Q: An arginine stands out on a strand of this site, a long charged side chain near a helical patch rich in alanine. The target is a barstar (barnase inhibitor) domain-containing protein from Gordonia, and the binder is a 63-residue minibinder.

Target: MSAALPADFLTSGPGAALAVGDVDTYGTGAAVRRLSGAAMRTVDGLYDAFAAAWDFPAHFGFNKDAFDDVIGDLPAGLRTSTGAIATGVLTIIDDAGLLLADATDDDREWFATSPSFWRERCARGGRGFGIVLLADDAAVDVVEQRWRAAGGELIRLRQD

Starting binder: DEFARFMDINFGGFLARLSEEDRAIFLAKAREIFERIGAENGDEVYKEISEYYFELKRERRAQ

Co-folded model of the target and the binder:
Amino acid sequence: MSAALPADFLTSGPGAALAVGDVDTYGTGAAVRRLSGAAMRTVDGLYDAFAAAWDFPAHFGFNKDAFDDVIGDLPAGLRTSTGAIATGVLTIIDDAGLLLADATDDDREWFATSPSFWRERCARGGRGFGIVLLADDAAVDVVEQRWRAAGGELIRLRQD
Amino acid sequence: DEFARFMDINFGGFLARLSEEDRAIFLAKAREIFERIGAENGDEVYKEISEYYFELKRERRAQ
Repeated sequence: MSAALPADFLTSGPGAALAVGDVDTYGTGAAVRRLSGAAMRTVDGLYDAFAAAWDFPAHFGFNKDAFDDVIGDLPAGLRTSTGAIATGVLTIIDDAGLLLADATDDDREWFATSPSFWRERCARGGRGFGIVLLADDAAVDVVEQRWRAAGGELIRLRQD
Repeated sequence: DEFARFMDINFGGFLARLSEEDRAIFLAKAREIFERIGAENGDEVYKEISEYYFELKRERRAQ
């Protein structure tokens, strides 16, 4: 059972969404990477996970400014799972209750408030951008509450 | 090779961050997962392979 993304998710709005269970990425035209919140309890874990998933350059400095620069300017020629040239980049994070759970308030605020900025940067290069958080029924309300308390916005997806 | 293409598209950055020894271990496990689940279930295959990658990295950091 998978939630659907809004048709313009990668090009408008907050750049972040939250769903219970899973999300349907079919037809988005995006290169898709799936990461585990369990691997990203700390900000250093988050840097490692993103750097691996999106193949960040070797000079990536493992800090927020470097992350902002790299994620908004990923290399040309990324492909969808079927091999087409992707028109967007989409990161799906499961177990989102664990995302940055052992990090600082500043780390959580940075990650929660940055997706629209990252999307605007990707848009300069002609690509969409988005992040989808996944949680189970037990955690989803807490995840939303923490994201919004950190100053972030997100689209809460409905399952149907 | 369908597995090789899948790994090249989806896991290039992961593979580049492993030692030669760990890359061989990761690829062997990834092929096992790919063959068990099947290419038509690519999202599920991706999820299991990526979980194994982070488990392997965590084990190496604990040393």

How do they meet?

A: All structures and outcomes here are computed, not measured. From binder helix 1, F14 rests on target A52 and A53, and R17 pairs with target D55. From helix 3, D43 and Y46 touch that strand arginine, R34, while F54 lies against target L35, A39 and A49.

Q: What does F54Y do to the binder?

A: It is predicted to be neutral. Tyrosine keeps target L35 and A39 and trades A49 for S36, suggesting room for a hydroxyl. The starting binder remains the working design.

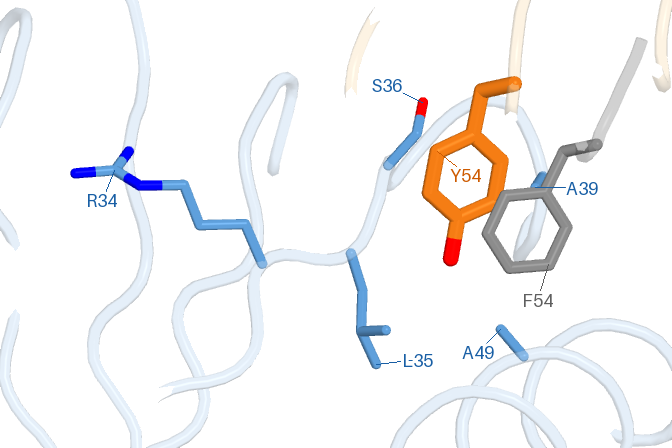
F54Y near target L35, S36, A39 and A49, with the old side chain gray, the new one orange and target residues blue. In every panel, a dashed line is a polar contact in that particular model; the discussion ignores those that don't recur across predictions.

Q: And F14L with Y53D?

A: The modelled interface deteriorates sharply, leaving no reliable placement. Both original rings lean on target A52. Shrinking one and making the other an acid may uncover that nonpolar patch, but their effects cannot be separated.

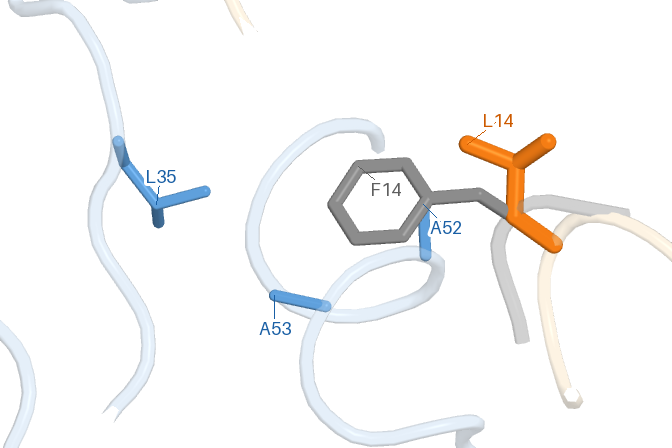
F14L overlaid on the earlier pose, near target L35, A52 and A53.

Q: What about R5L with D43E?

A: The pair is predicted to be beneficial and becomes the working design. Binder position 5, in helix 1, has little contact either way. The longer E43 gives up the salt bridge to target R34 and hydrogen-bonds to T25, despite the nearby negative D24. Binder Y46 gains a bond to target R34's backbone, and binder K47 a salt bridge to target D22. Neither change earns the credit alone.

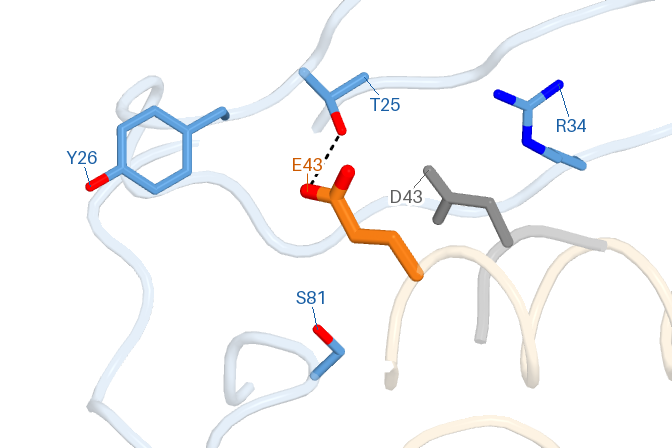
D43E with target T25, Y26 and R34.

Q: How does F54W fare?

A: It is predicted to be strongly deleterious. Phenylalanine now sits against target L35, S36 and A39, whereas tryptophan yields no dependable complex. Its double ring may be too bulky there.

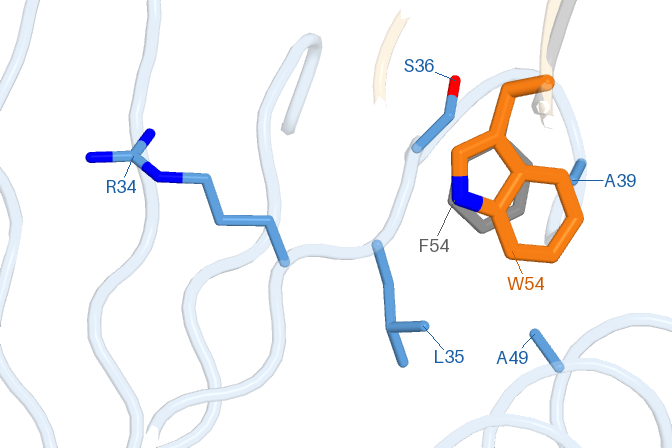
F54W on the earlier pose, beside target L35, S36 and A39.

Q: Suppose F14W comes with S50D?

A: The modelled interface deteriorates greatly, and docking becomes uncertain. Binder F14 touches target L35, A52 and A53, while S50, in binder helix 3, bonds to target R34's backbone. Added bulk, added charge or both could be responsible.

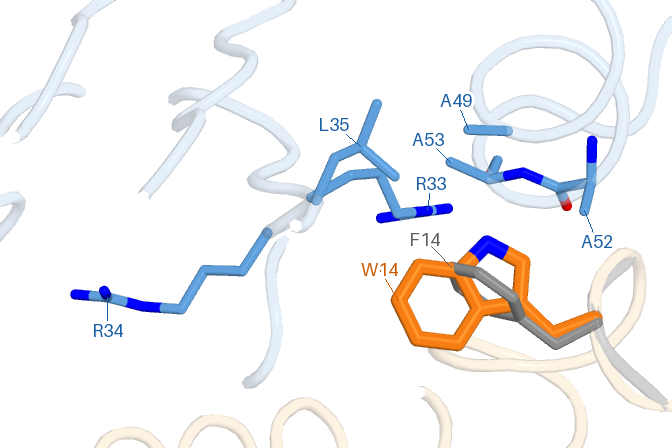
F14W overlaid on the earlier pose, among target L35, A52 and A53.

Q: What happens with R17A?

A: The prediction is strongly deleterious, with no settled binding mode. Arginine forms a salt bridge with target D55 and hydrogen-bonds to the backbone of A51 and F56. Alanine's methyl group can do neither, which probably explains the loss.

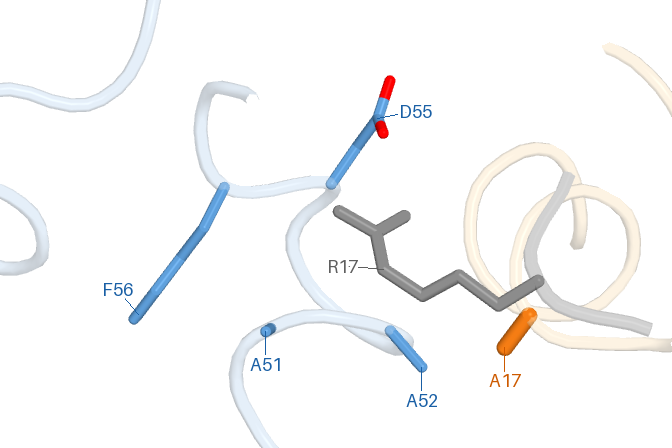
R17A on the earlier pose, facing target A51, D55 and F56.

Q: And F14V alone?

A: The modelled interface deteriorates severely, with no trustworthy placement. Binder F14 both touches target A52 and shares a backbone hydrogen bond with it. Valine branches close to the backbone and suits helices poorly, so it may disturb that geometry.

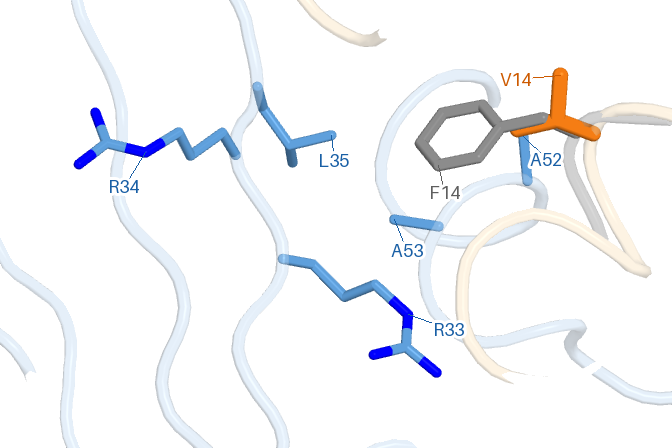
F14V on the earlier pose, near target L35, A52 and A53.

Q: What does E43Y bring?

A: It is predicted to be strongly deleterious, and the binder's position becomes unclear. Glutamate hydrogen-bonds to target T25, and a large, rigid ring may fit that polar spot badly.

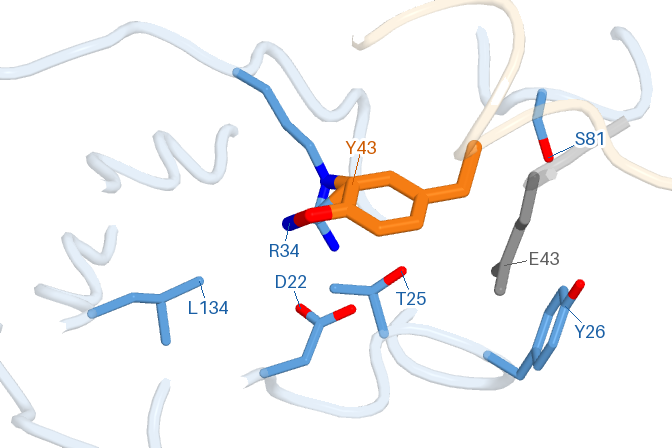
E43Y with target D22, T25, Y26 and R34.

Q: How about N10A plus S50L?

A: The modelled interface deteriorates markedly, leaving no credible arrangement. N10, in binder helix 1, touches target S81, and binder S50 bonds to target R34's backbone. Alanine has less reach and leucine has no hydroxyl, so either could matter.

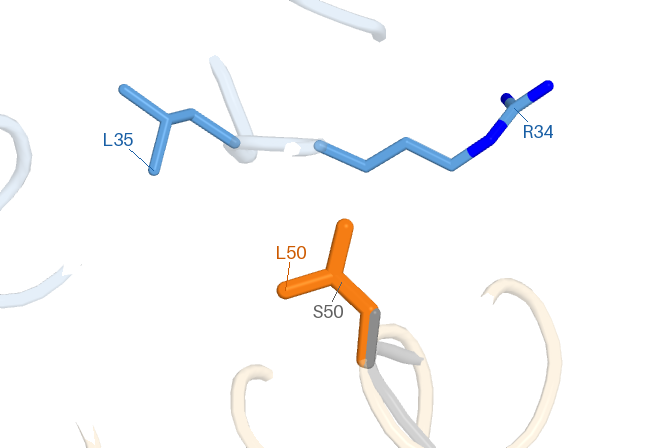
S50L overlaid on the earlier pose, beside target R34 and L35.

Q: And K47F?

A: This variant is predicted to be strongly deleterious and cannot be placed reliably. The helix 3 lysine pairs with target D22 and lies along R34. Phenylalanine removes the charge and flexibility that probably allow both contacts.

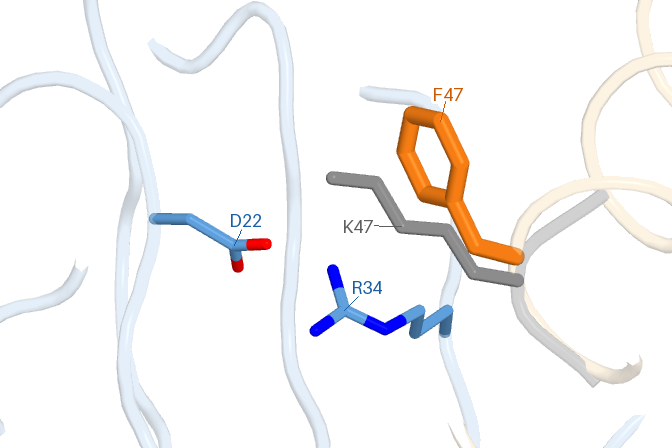
K47F on the earlier pose, with target D22 and R34.

Q: What follows from N10Q with E43D?

A: The modelled interface deteriorates. Binder Q10 only grazes target V32, R33 and S81. Binder D43 regains target R34 but loses T25 and sits near the negative D22, which loses its salt bridge to binder K47. This partly undoes the earlier rearrangement, suggesting that glutamate's length matters, though N10Q may contribute.

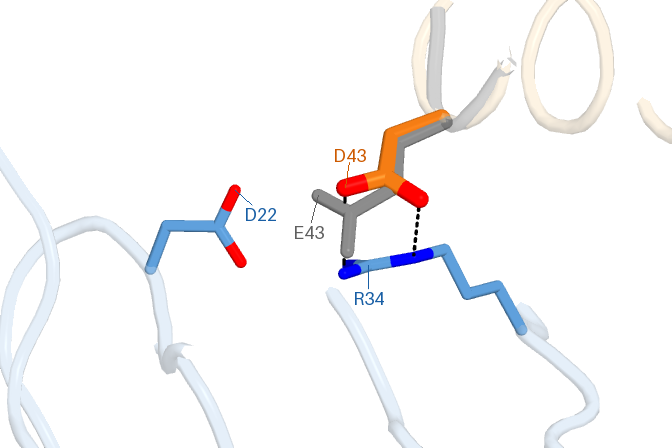
E43D near target D22 and R34, with the old binder laid onto the new pose.

Q: What about R17I together with F54Y?

A: They are predicted to be strongly deleterious, with no convincing complex. Isoleucine cannot reproduce arginine's polar bonds to target A51, D55 and F56. It is the likelier cause, since F54Y alone is neutral, albeit in the starting binder.

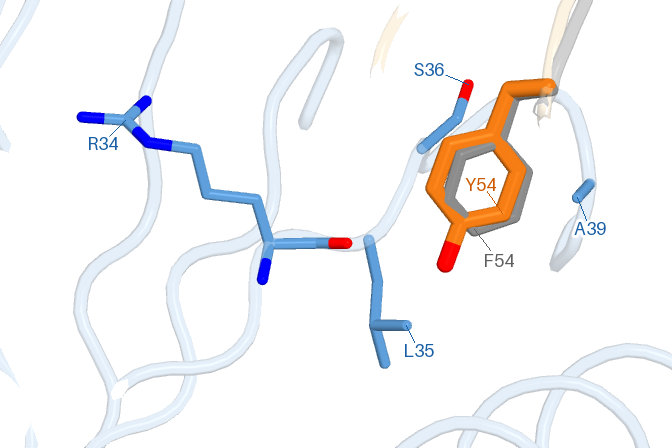
F54Y on the earlier pose, against target L35, S36 and A39.

Q: And R17I with N10Y?

A: The modelled interface again deteriorates sharply, leaving the docking unresolved. The charge facing target D55 is removed, and a bulky ring replaces the asparagine beside target S81. Losing arginine could suffice, but this variant does not isolate it.

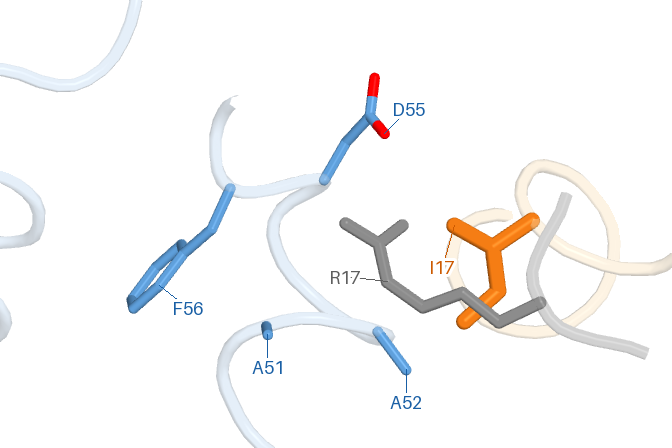
R17I with target A51, A52, D55 and F56.

Q: How do F6W and R17K fare?

A: The pair is predicted to be strongly deleterious, with no reliable fit. F6, in binder helix 1, only brushes target S81. Lysine keeps the charge but lacks arginine's forked group of hydrogen-bond donors, so charge alone may be insufficient. The tryptophan could also interfere.

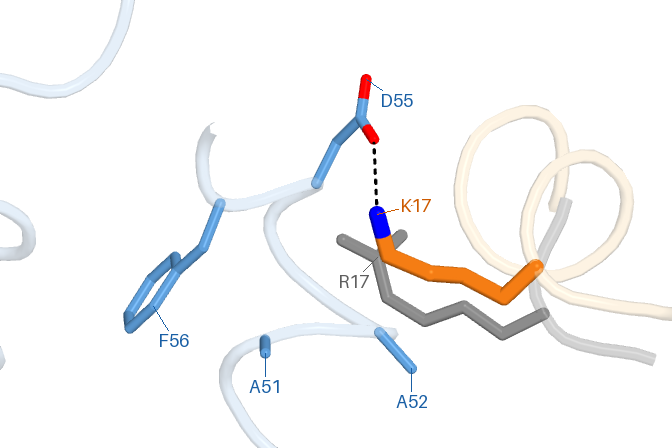
R17K facing target A51, A52, D55 and F56.

Q: What does Y46Q do?

A: The modelled interface improves greatly, and this becomes the working design. Tyrosine lies on target R33 and R34 and bonds to R34's backbone, whereas glutamine bonds to the backbone of V32. Binder S50 loses its hydrogen bond, but binder E43 settles against target T25 and gains a bond to Y26's backbone. A slimmer amide may let the helix sit better along the strand.

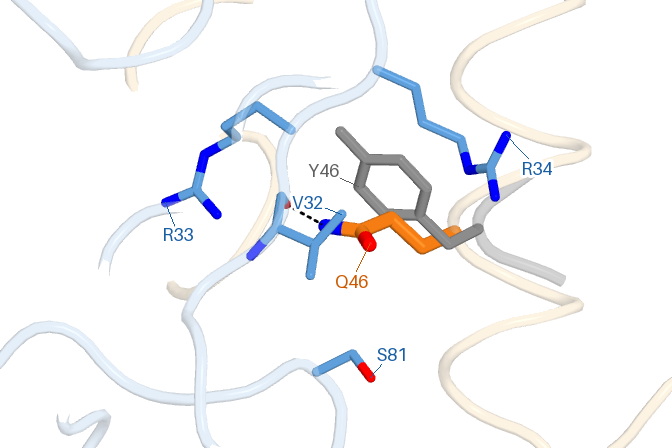
Y46Q beside target V32, R33 and R34.

Q: And F54I on that design?

A: It is predicted to be strongly deleterious, leaving the placement in doubt. Isoleucine is hydrophobic too, but its short, branched shape probably cannot span target L35, S36 and A39 as the ring does.

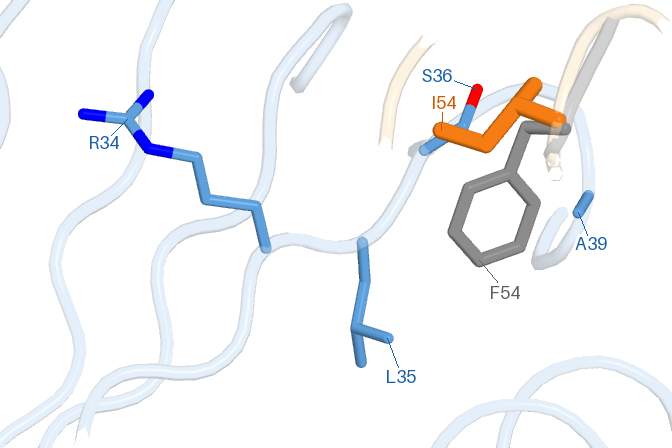
F54I on the earlier pose, near target L35, S36 and A39.

Q: What if K47M accompanies F54I?

A: The modelled interface deteriorates greatly, and the binder shifts. Its M47 touches target R34, L35 and S36 but cannot pair with D22, while its I54 moves to target D48, A49 and A52. Binder F14 loses its backbone bond to target A52. The new contacts apparently do not make up for the old.

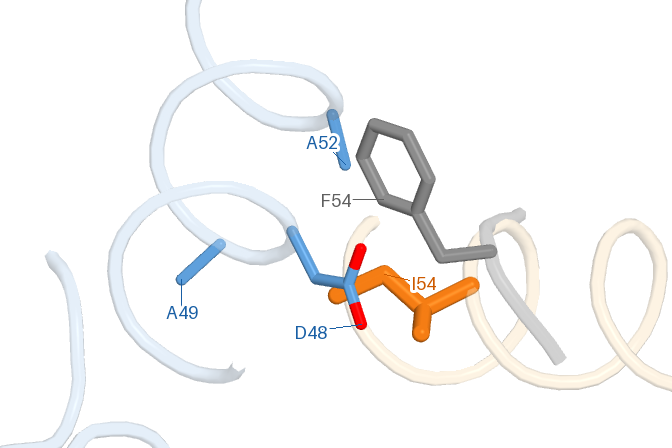
F54I near target D48, A49 and A52, with the old binder laid onto the new pose.

Q: What about F14Q?

A: It is predicted to be beneficial and joins the working design. Glutamine keeps the backbone bond to target A52 and still rests on A52 and A53, but no longer touches L35. Binder R17 also stops packing against target A51. These contacts do not explain the gain, though the ring is evidently dispensable.

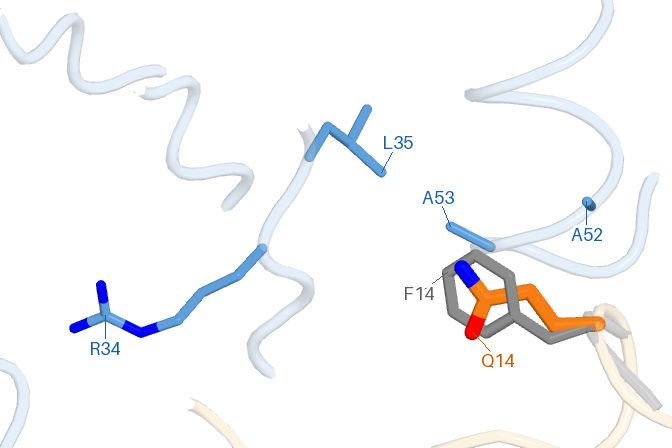
F14Q with target L35, A52 and A53.

Q: Which design is best overall?

A: The one carrying R5L, F14Q, D43E and Y46Q. Its interface is confidently modelled and is predicted to be far better than the starting one.

Final binder: DEFALFMDINFGGQLARLSEEDRAIFLAKAREIFERIGAENGEEVQKEISEYYFELKRERRAQ

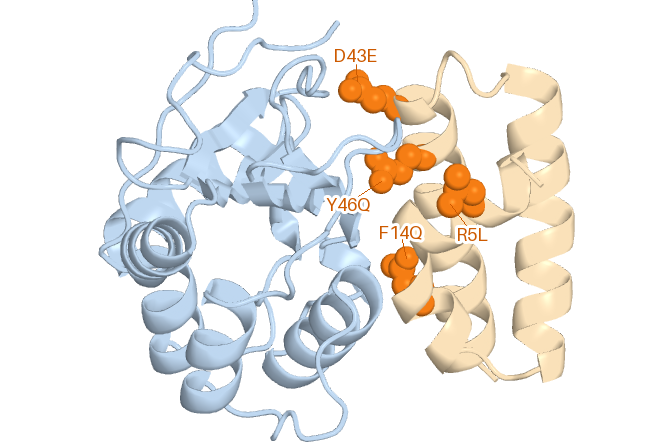
The final complex, with the target pale blue, the binder pale orange and changed side chains as orange spheres.

Q: So what does this target want from a binder?

A: On binder helix 1, the predictions favor arginine at 17 for target D55 and the nearby backbone, and glutamine at 14 over target A52 and A53. Binder I9 adds contacts with target R33 and R79, and binder N10 with target S81.

On helix 3, they favor glutamate at 43 for target T25 and Y26, glutamine at 46 for target V32's backbone, and lysine at 47 for target D22 and R34. Binder position 54 suits a single aromatic ring against target L35, S36 and A39.

They disfavor replacing binder R17 or K47, valine at 14, tyrosine at 43, and tryptophan or isoleucine at 54. Leucine or tryptophan at 14 and changes at 10 or 50 also look risky, though that evidence comes only from paired changes.